The target is an ATP-binding protein from Thermomonosporaceae.

Target sequence: MEWTLTYPGLPAMVPAARAFVRAMLEETPRAEDVELVTSELVANSLRHTPAGLSGGTFTVAVTVRHGWARVAVTDSGSGDWRHAASRPGDDEEYGRGLLIVEVCADKAGHDVAEDGQTMWAEFTWRIR

Starting nanobody, numbered sequentially along the chain: EVQLVESGGGLVQAGGSLRLSCAASGFTYRRYKIYWYRQAPGKEREWVAAISSYGRIDYADSVKGRFTISRDNSKNTVYLQMNSLKPEDTAVYYCNVAAVDDDYLAYEYWGQGTQVTVSS

Predicted complex (target, then binder):
Amino acid sequence: MEWTLTYPGLPAMVPAARAFVRAMLEETPRAEDVELVTSELVANSLRHTPAGLSGGTFTVAVTVRHGWARVAVTDSGSGDWRHAASRPGDDEEYGRGLLIVEVCADKAGHDVAEDGQTMWAEFTWRIR
Amino acid sequence: EVQLVESGGGLVQAGGSLRLSCAASGFTYRRYKIYWYRQAPGKEREWVAAISSYGRIDYADSVKGRFTISRDNSKNTVYLQMNSLKPEDTAVYYCNVAAVDDDYLAYEYWGQGTQVTVSS
Repeated sequence: MEWTLTYPGLPAMVPAARAFVRAMLEETPRAEDVELVTSELVANSLRHTPAGLSGGTFTVAVTVRHGWARVAVTDSGSGDWRHAASRPGDDEEYGRGLLIVEVCADKAGHDVAEDGQTMWAEFTWRIR
Repeated sequence: EVQLVESGGGLVQAGGSLRLSCAASGFTYRRYKIYWYRQAPGKEREWVAAISSYGRIDYADSVKGRFTISRDNSKNTVYLQMNSLKPEDTAVYYCNVAAVDDDYLAYEYWGQGTQVTVSS
């Protein structure tokens, strides 16, 4: 099953994005971790992509299967955030967000397409 | 006040075994990932193995099947059992912890390292 919501690119939307992913995963042992990772992925999108500019948006997709989930955050702004995300001067804040994702998710990555970037994370748990 | 102390290093002949320990004190995090890294003279530090607070375990390809990472839940201690050791495994082995607290702040800690020397 997959759910998708698109939000205005505003920091004030982070609590709504967290509530969305929490609701989809509430019955799982990973809900809190998914919520935290989603916050970091959204914050990264707002900080380093056009999603955080006037008129920008970000989209949160949640996929849930038996013992597995994935959250993906896609910016819908126009622009190339790869230059900003790779800049050495952002290491401290960027490094902390990456540590949170690394600690709380089982796998993570990003995909770059001509129409935007998606950052994603995967979570596993034992069913019984 | 978190401190990581590695132990169990030493000199061993090729084909032999060692068990490294990483004891953590002052450690109260419930979300963390513990790594073993190693650094041979003149080379860059490389990742060896990891275990998460969720129990996920990963190994570098060069040590799969020979090394086993484990955790003693009662002692805040992580082990690296190293079997079938090769001269190429000679390095200083470091324990590293990444953790997230209840206020969602991330922290990273390193031990001082323990020397492993594998002779031919």

All structures and outcomes here are computed predictions; nothing has been measured.

Design 1 combines Arg31→His in CDR1 with Tyr104→Thr in CDR3 and is a poorer predicted binder than the start. Arg31 forms salt bridges with the target's helical Glu32 and Asp33, while Tyr104 rests on target Leu36. Mostly neutral histidine may replace that charge badly, but the variant has no reliable pose.

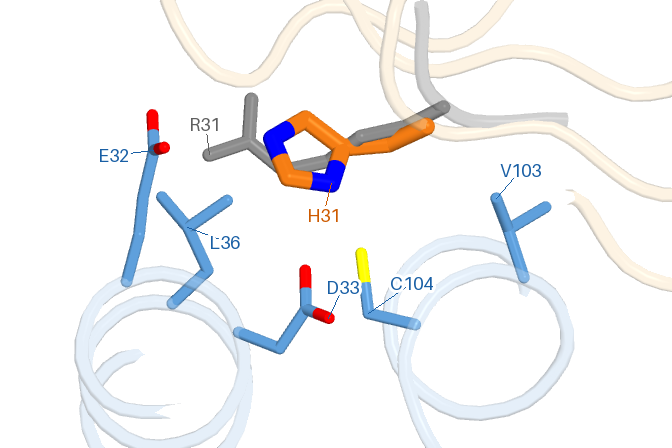
Arg31→His near target Glu32 and Asp33, with the old side chain gray, the new orange and target residues blue. The close-ups each come from a single predicted structure, whose polar contacts are dashed; only those that persist from model to model count as bonds in the text.

Design 2, with Arg30→Leu, Ala98→Asp and Ala106→Gly, is a much poorer predicted binder. Binder Arg30 pairs with target Glu32, and both CDR3 alanines touch target Leu99. The new placement is uncertain, though a carboxylate beside leucine could be costly.

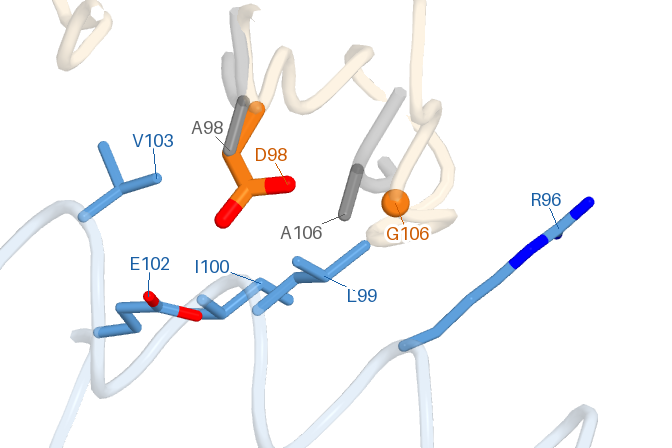
Ala106→Gly and Ala98→Asp overlaid on the earlier pose, near target Leu99.

Arg31→Lys, Tyr54→Arg, Val100→Ser and Tyr104→Asp make design 3 a poorer predicted binder. In the current lead, Tyr54 in CDR2 hydrogen-bonds to target Asp33, and Val100 in CDR3 covers target Ile100, Val103 and Cys104. Serine probably suits that hydrophobic patch less well, but no dependable pose supports this.

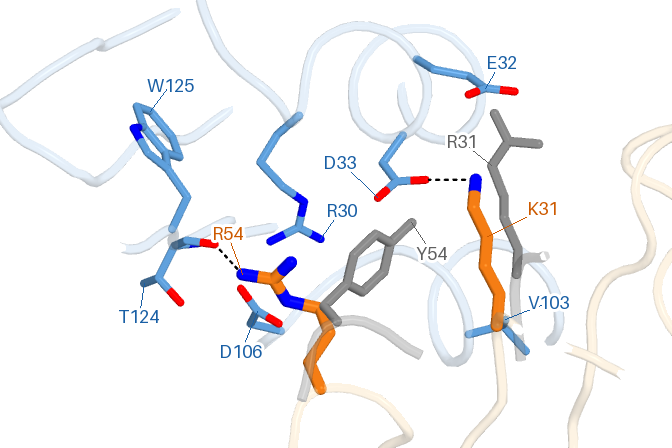
Tyr54→Arg and Arg31→Lys with target Arg30, Glu32 and Asp33.

Design 4 carries Tyr32→Asp, Tyr104→Phe and Ala106→Trp, and is a far poorer predicted binder. The original residues respectively graze target Val103 and lie against target Leu36 and Leu99. Tryptophan may be too bulky here, although the new contacts are unresolved.

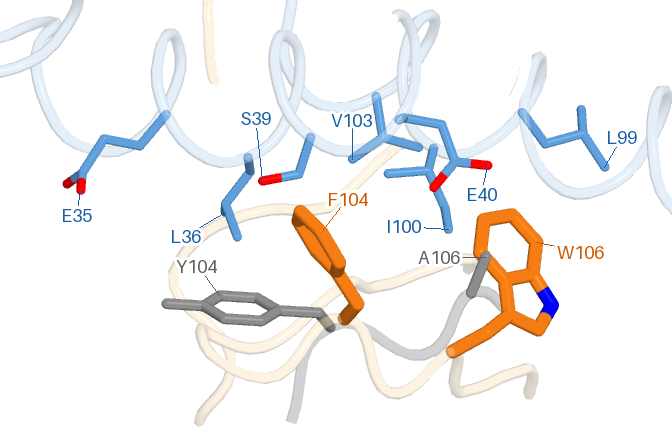
Ala106→Trp and Tyr104→Phe with target Leu36, Leu99 and Ile100.

With Arg30→Lys, Ala98→Tyr and Tyr104→Asn, design 5 is neither a better nor a poorer predicted binder, so the start remains the current lead. Binder positions 30 and 31 both lose their salt bridges to target Glu32. Tyr98 reaches target Glu102 as well as Leu99, perhaps compensating, and Asn104 keeps the contact with target Leu36.

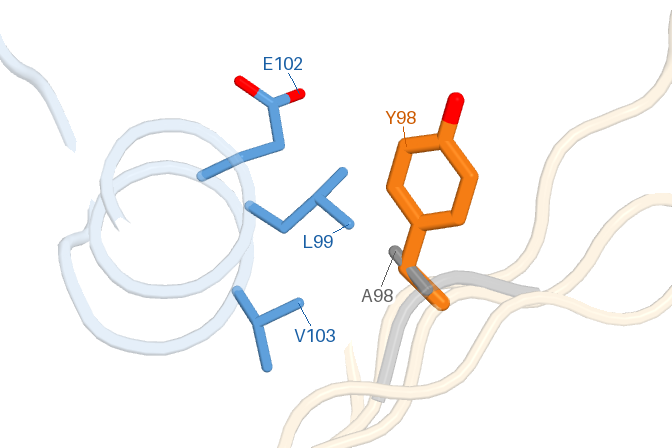
Ala98→Tyr with target Leu99, Glu102 and Val103.

Design 6 introduces Lys33→Pro, Val100→Ala and Tyr104→Phe, giving a poorer predicted binder. Lys33 in CDR1 only brushes target Glu102 and Val103, but proline could distort the loop, and Ala100 offers the target's hydrophobic patch less surface than valine. Without a trustworthy pose, both explanations are tentative.

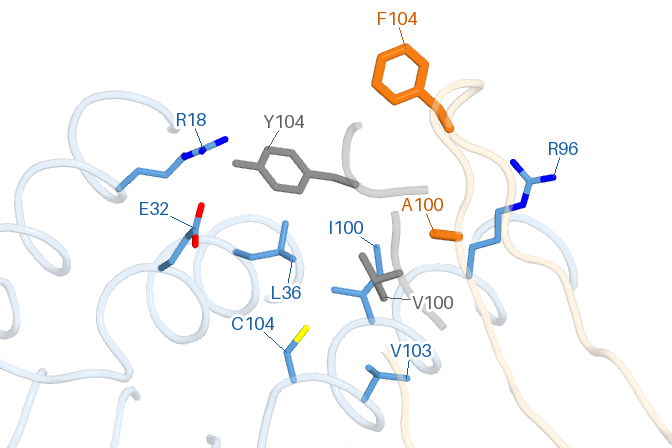
Tyr104→Phe and Val100→Ala overlaid on the earlier pose, near target Leu36 and Ile100.

Arg31→Asn and Lys33→Leu leave design 7 a much poorer predicted binder. It cannot be placed reliably, but removing positive charges near target Glu32, Asp33 and Glu102 plausibly spoils the match with this acidic surface.

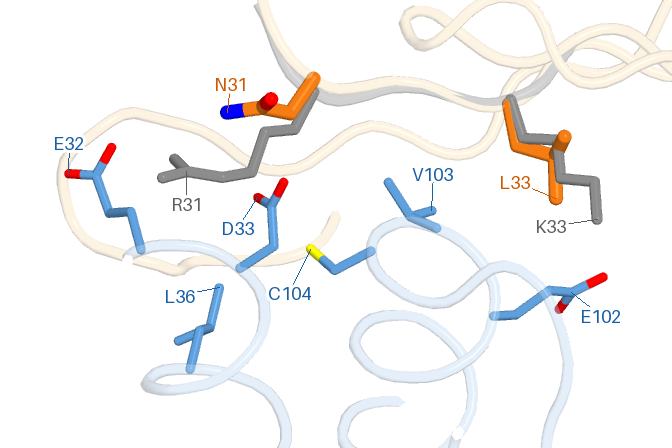
Arg31→Asn and Lys33→Leu overlaid on the earlier pose, near target Glu32, Asp33 and Glu102.

Design 8, with Ser52→Arg, Ser53→Tyr and Tyr104→Asp, is a better predicted binder and becomes the current lead. Neither CDR2 serine has a consistent target contact. Now Arg52 hydrogen-bonds to the backbone of target Ala105 and Asp106, and Tyr53 to target Asp33, while Asp104 stays against target Leu36. Binder Tyr54 and Arg56 gain a hydrogen bond and a salt bridge, respectively, to target Asp106, though Arg31 and Tyr54 lose their bonds to target Asp33. The longer reach of CDR2 probably helps, but no edit is isolated.

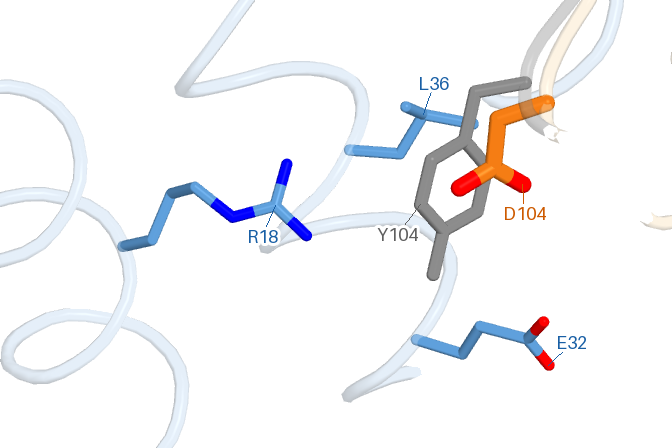
Tyr104→Asp with target Arg18, Glu32 and Leu36.

Design 9 adds Arg31→Gln and Ala106→Val and is a far poorer predicted binder than the current lead. Glutamine cannot reproduce Arg31's remaining salt bridge to target Glu32, and valine adds branching where alanine meets target Leu99. The pose is too uncertain to distinguish these effects.

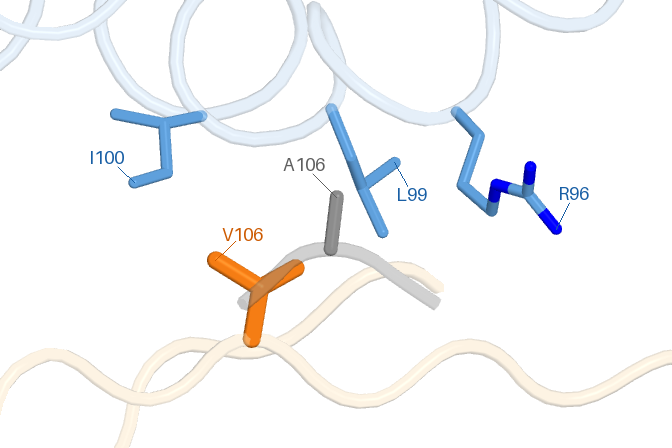
Ala106→Val with target Arg96, Leu99 and Ile100.

In design 10, the CDR3 edits Ala99→Val, Asp104→Asn, Ala106→Ile and Glu108→Asp yield a poorer predicted binder. Ile106 reaches target Ile100 as well as Leu99, and Asn104 retains target Leu36. However, Val99 loses a light touch on target Val103, the shorter Asp108 leaves target Leu99, and binder Tyr35 stops packing against target Glu102. These losses may outweigh the gains.

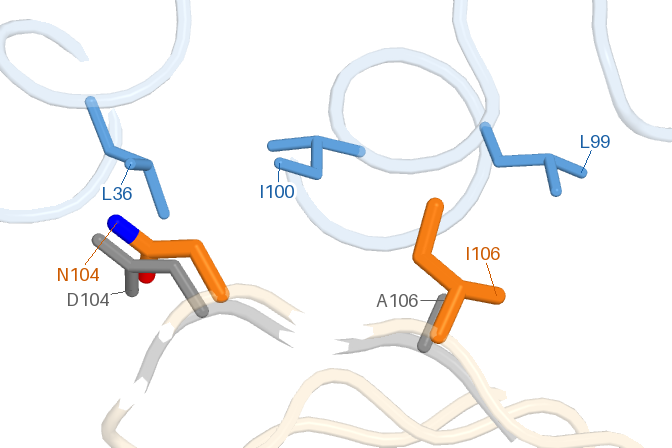
Ala106→Ile and Asp104→Asn near target Leu36, Leu99 and Ile100, with the old binder overlaid on the new pose.

Design 11 carries Arg31→Lys, Arg52→Tyr and Tyr53→Phe and is a poorer predicted binder. Lys31 pairs with both target Glu32 and Asp33, so suspicion falls on CDR2. Tyr52 keeps the backbone hydrogen bond to target Asp106 but not Ala105, and Phe53 lacks the hydroxyl that bonds to target Asp33.

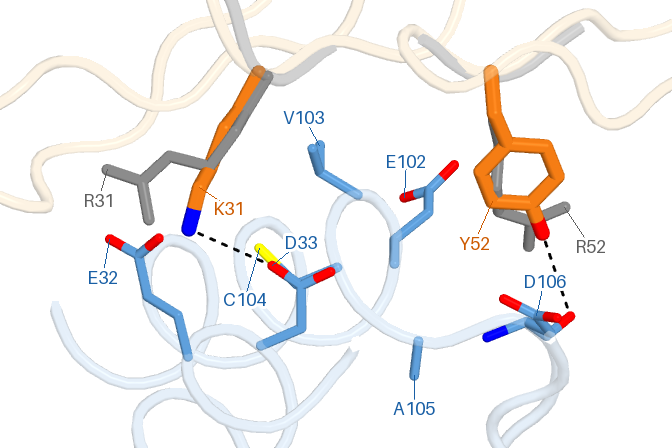
Arg52→Tyr and Arg31→Lys with target Glu32, Asp33, Ala105 and Asp106.

Arg31→Asn with Ala98→Glu makes design 12 a much poorer predicted binder. The edits remove a partner for target Glu32 and put an acid where alanine skims target Leu99 and Val103. Either could hurt, and no credible pose emerges.

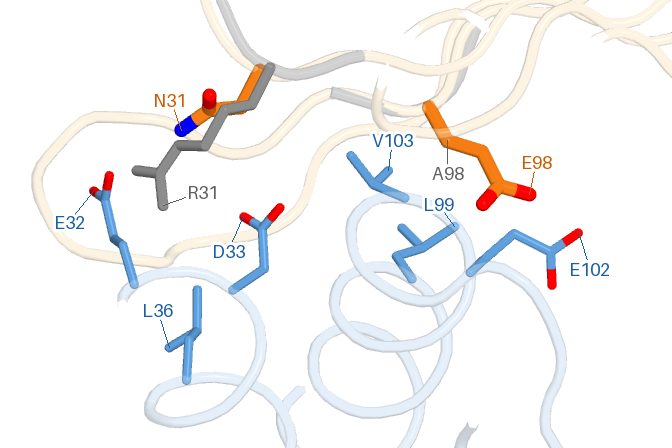
Arg31→Asn and Ala98→Glu overlaid on the earlier pose, near target Glu32 and Leu99.

Design 13, with Lys33→Arg and Ala99→Val, is a much better predicted binder, and both edits carry forward. Arg33 keeps lysine's salt bridge and packing with target Glu102 and also lies against target Val103, which Val99, like alanine, only grazes. Binder Tyr53 also settles onto that valine, while Tyr35 loses its hydrogen bond to target Glu102. Arginine's broad, flat end seems the likelier contributor, though it is not tested alone.

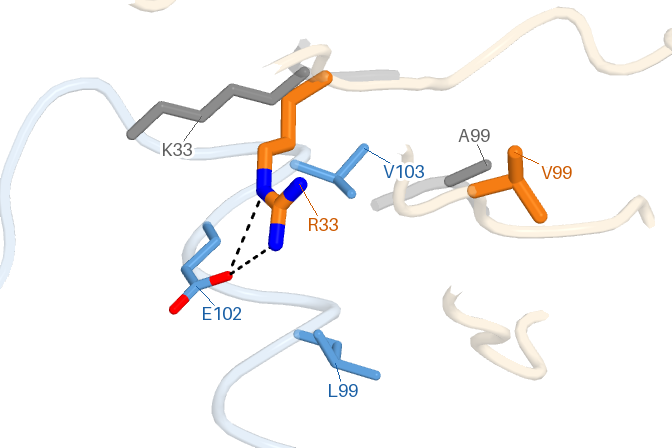
Lys33→Arg and Ala99→Val with target Glu102 and Val103.

Tyr54→Ser, Arg56→Asn, Leu105→Asn and Ala106→Pro make design 14 a better predicted binder and the current lead. Ser54 keeps a hydrogen bond to target Asp106 but leaves target Arg30, and Asn56 touches that aspartate without the former salt bridge. Asn105 now brushes target Arg96. Pro106 extends alanine's contact with target Leu99 to Arg96 and Ile100, and may also stiffen CDR3, possibly offsetting the CDR2 losses.

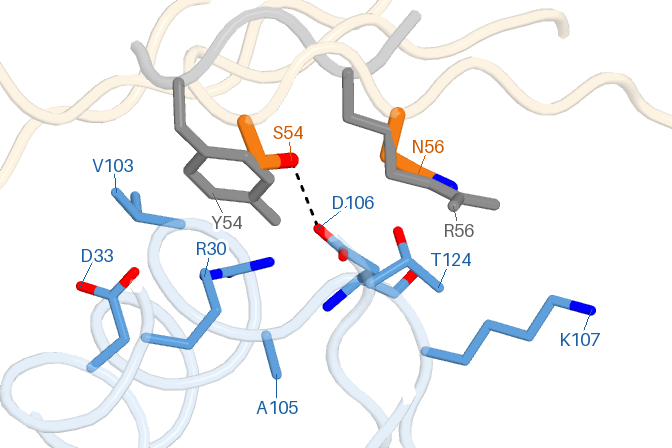
Tyr54→Ser and Arg56→Asn with target Arg30, Asp106 and Lys107.

Design 15 combines Arg30→Ser, Tyr32→Arg, Tyr53→Ser and Asn105→Leu, producing a far poorer predicted binder. Ser30 loses the salt bridge to target Glu32, and Ser53 bonds to the backbone of target Val103 instead of to Asp33. Binder Arg52 also loses hydrogen bonds to the backbone of target Glu102 and Ala105. These losses probably matter more than binder positions 32 and 105, which make little contact.

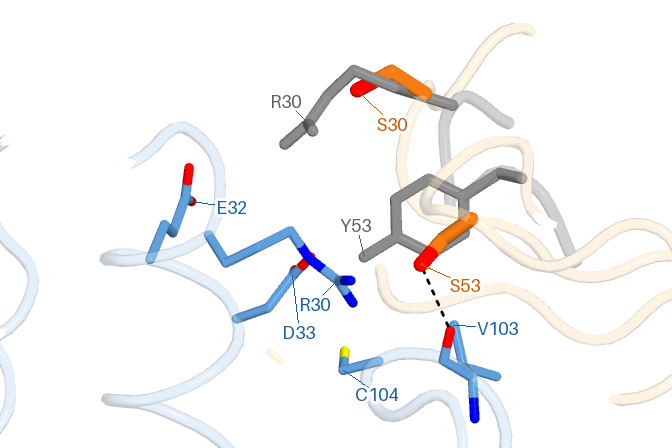
Tyr53→Ser and Arg30→Ser with target Glu32, Asp33 and Val103.

With Tyr53→Leu and Asp104→Tyr, design 16 is a poorer predicted binder. Tyr104 keeps aspartate's contacts with target Leu36 and Arg96 and adds a hydrogen bond to target Glu32. Leu53, however, cannot bond to target Asp33 and only skims Val103, and binder Arg52 again loses its bonds to the target backbone. Gains elsewhere apparently do not compensate.

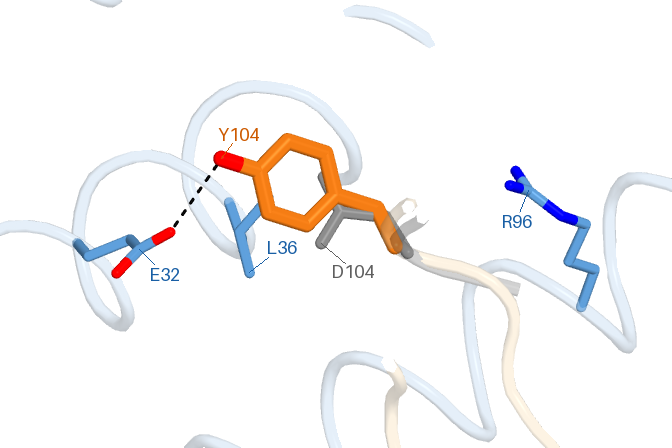
Asp104→Tyr with target Glu32, Leu36 and Arg96.

The overall best is design 14, a far better predicted binder than the start. It carries Lys33→Arg, Ser52→Arg, Ser53→Tyr, Tyr54→Ser, Arg56→Asn, Ala99→Val, Tyr104→Asp, Leu105→Asn and Ala106→Pro.

Its sequence: EVQLVESGGGLVQAGGSLRLSCAASGFTYRRYRIYWYRQAPGKEREWVAAIRYSGNIDYADSVKGRFTISRDNSKNTVYLQMNSLKPEDTAVYYCNVAVVDDDDNPYEYWGQGTQVTVSS

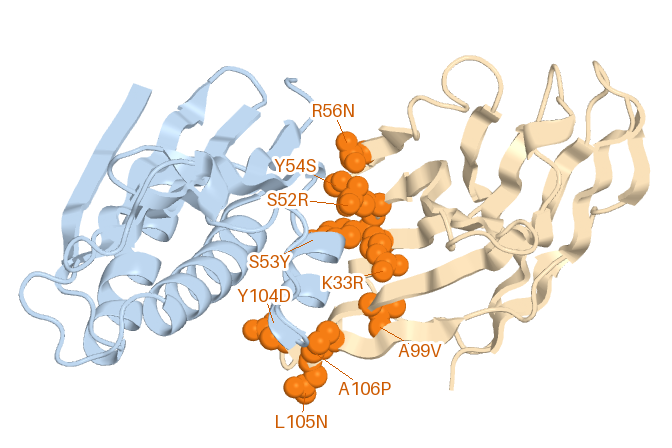
The final complex, with the target pale blue, the binder pale orange and side chains that differ from the start as orange spheres.

The predictions favor a positive CDR1 facing the target's acids, with Arg30 at target Glu32 and Arg33 at target Glu102. Binder Arg31 also seems worth keeping, although it has no steady contact in the final complex and is never edited alone. In CDR2 they favor long hydrogen-bond donors, Arg52 for the target backbone and Tyr53 for target Asp33, while small polar residues at 54 and 56 suffice beside target Asp106.

In CDR3, compact nonpolar Val100 and Pro106 suit the target's helical patch of Leu99, Ile100 and Val103, with binder Glu108 alongside. Binder position 104 meets target Leu36 with varied side chains. Because the edits come in groups, the cautions are inferences: avoid stripping positive charge from CDR1, replacing Tyr53, shrinking Val100 or placing an acid at binder position 98.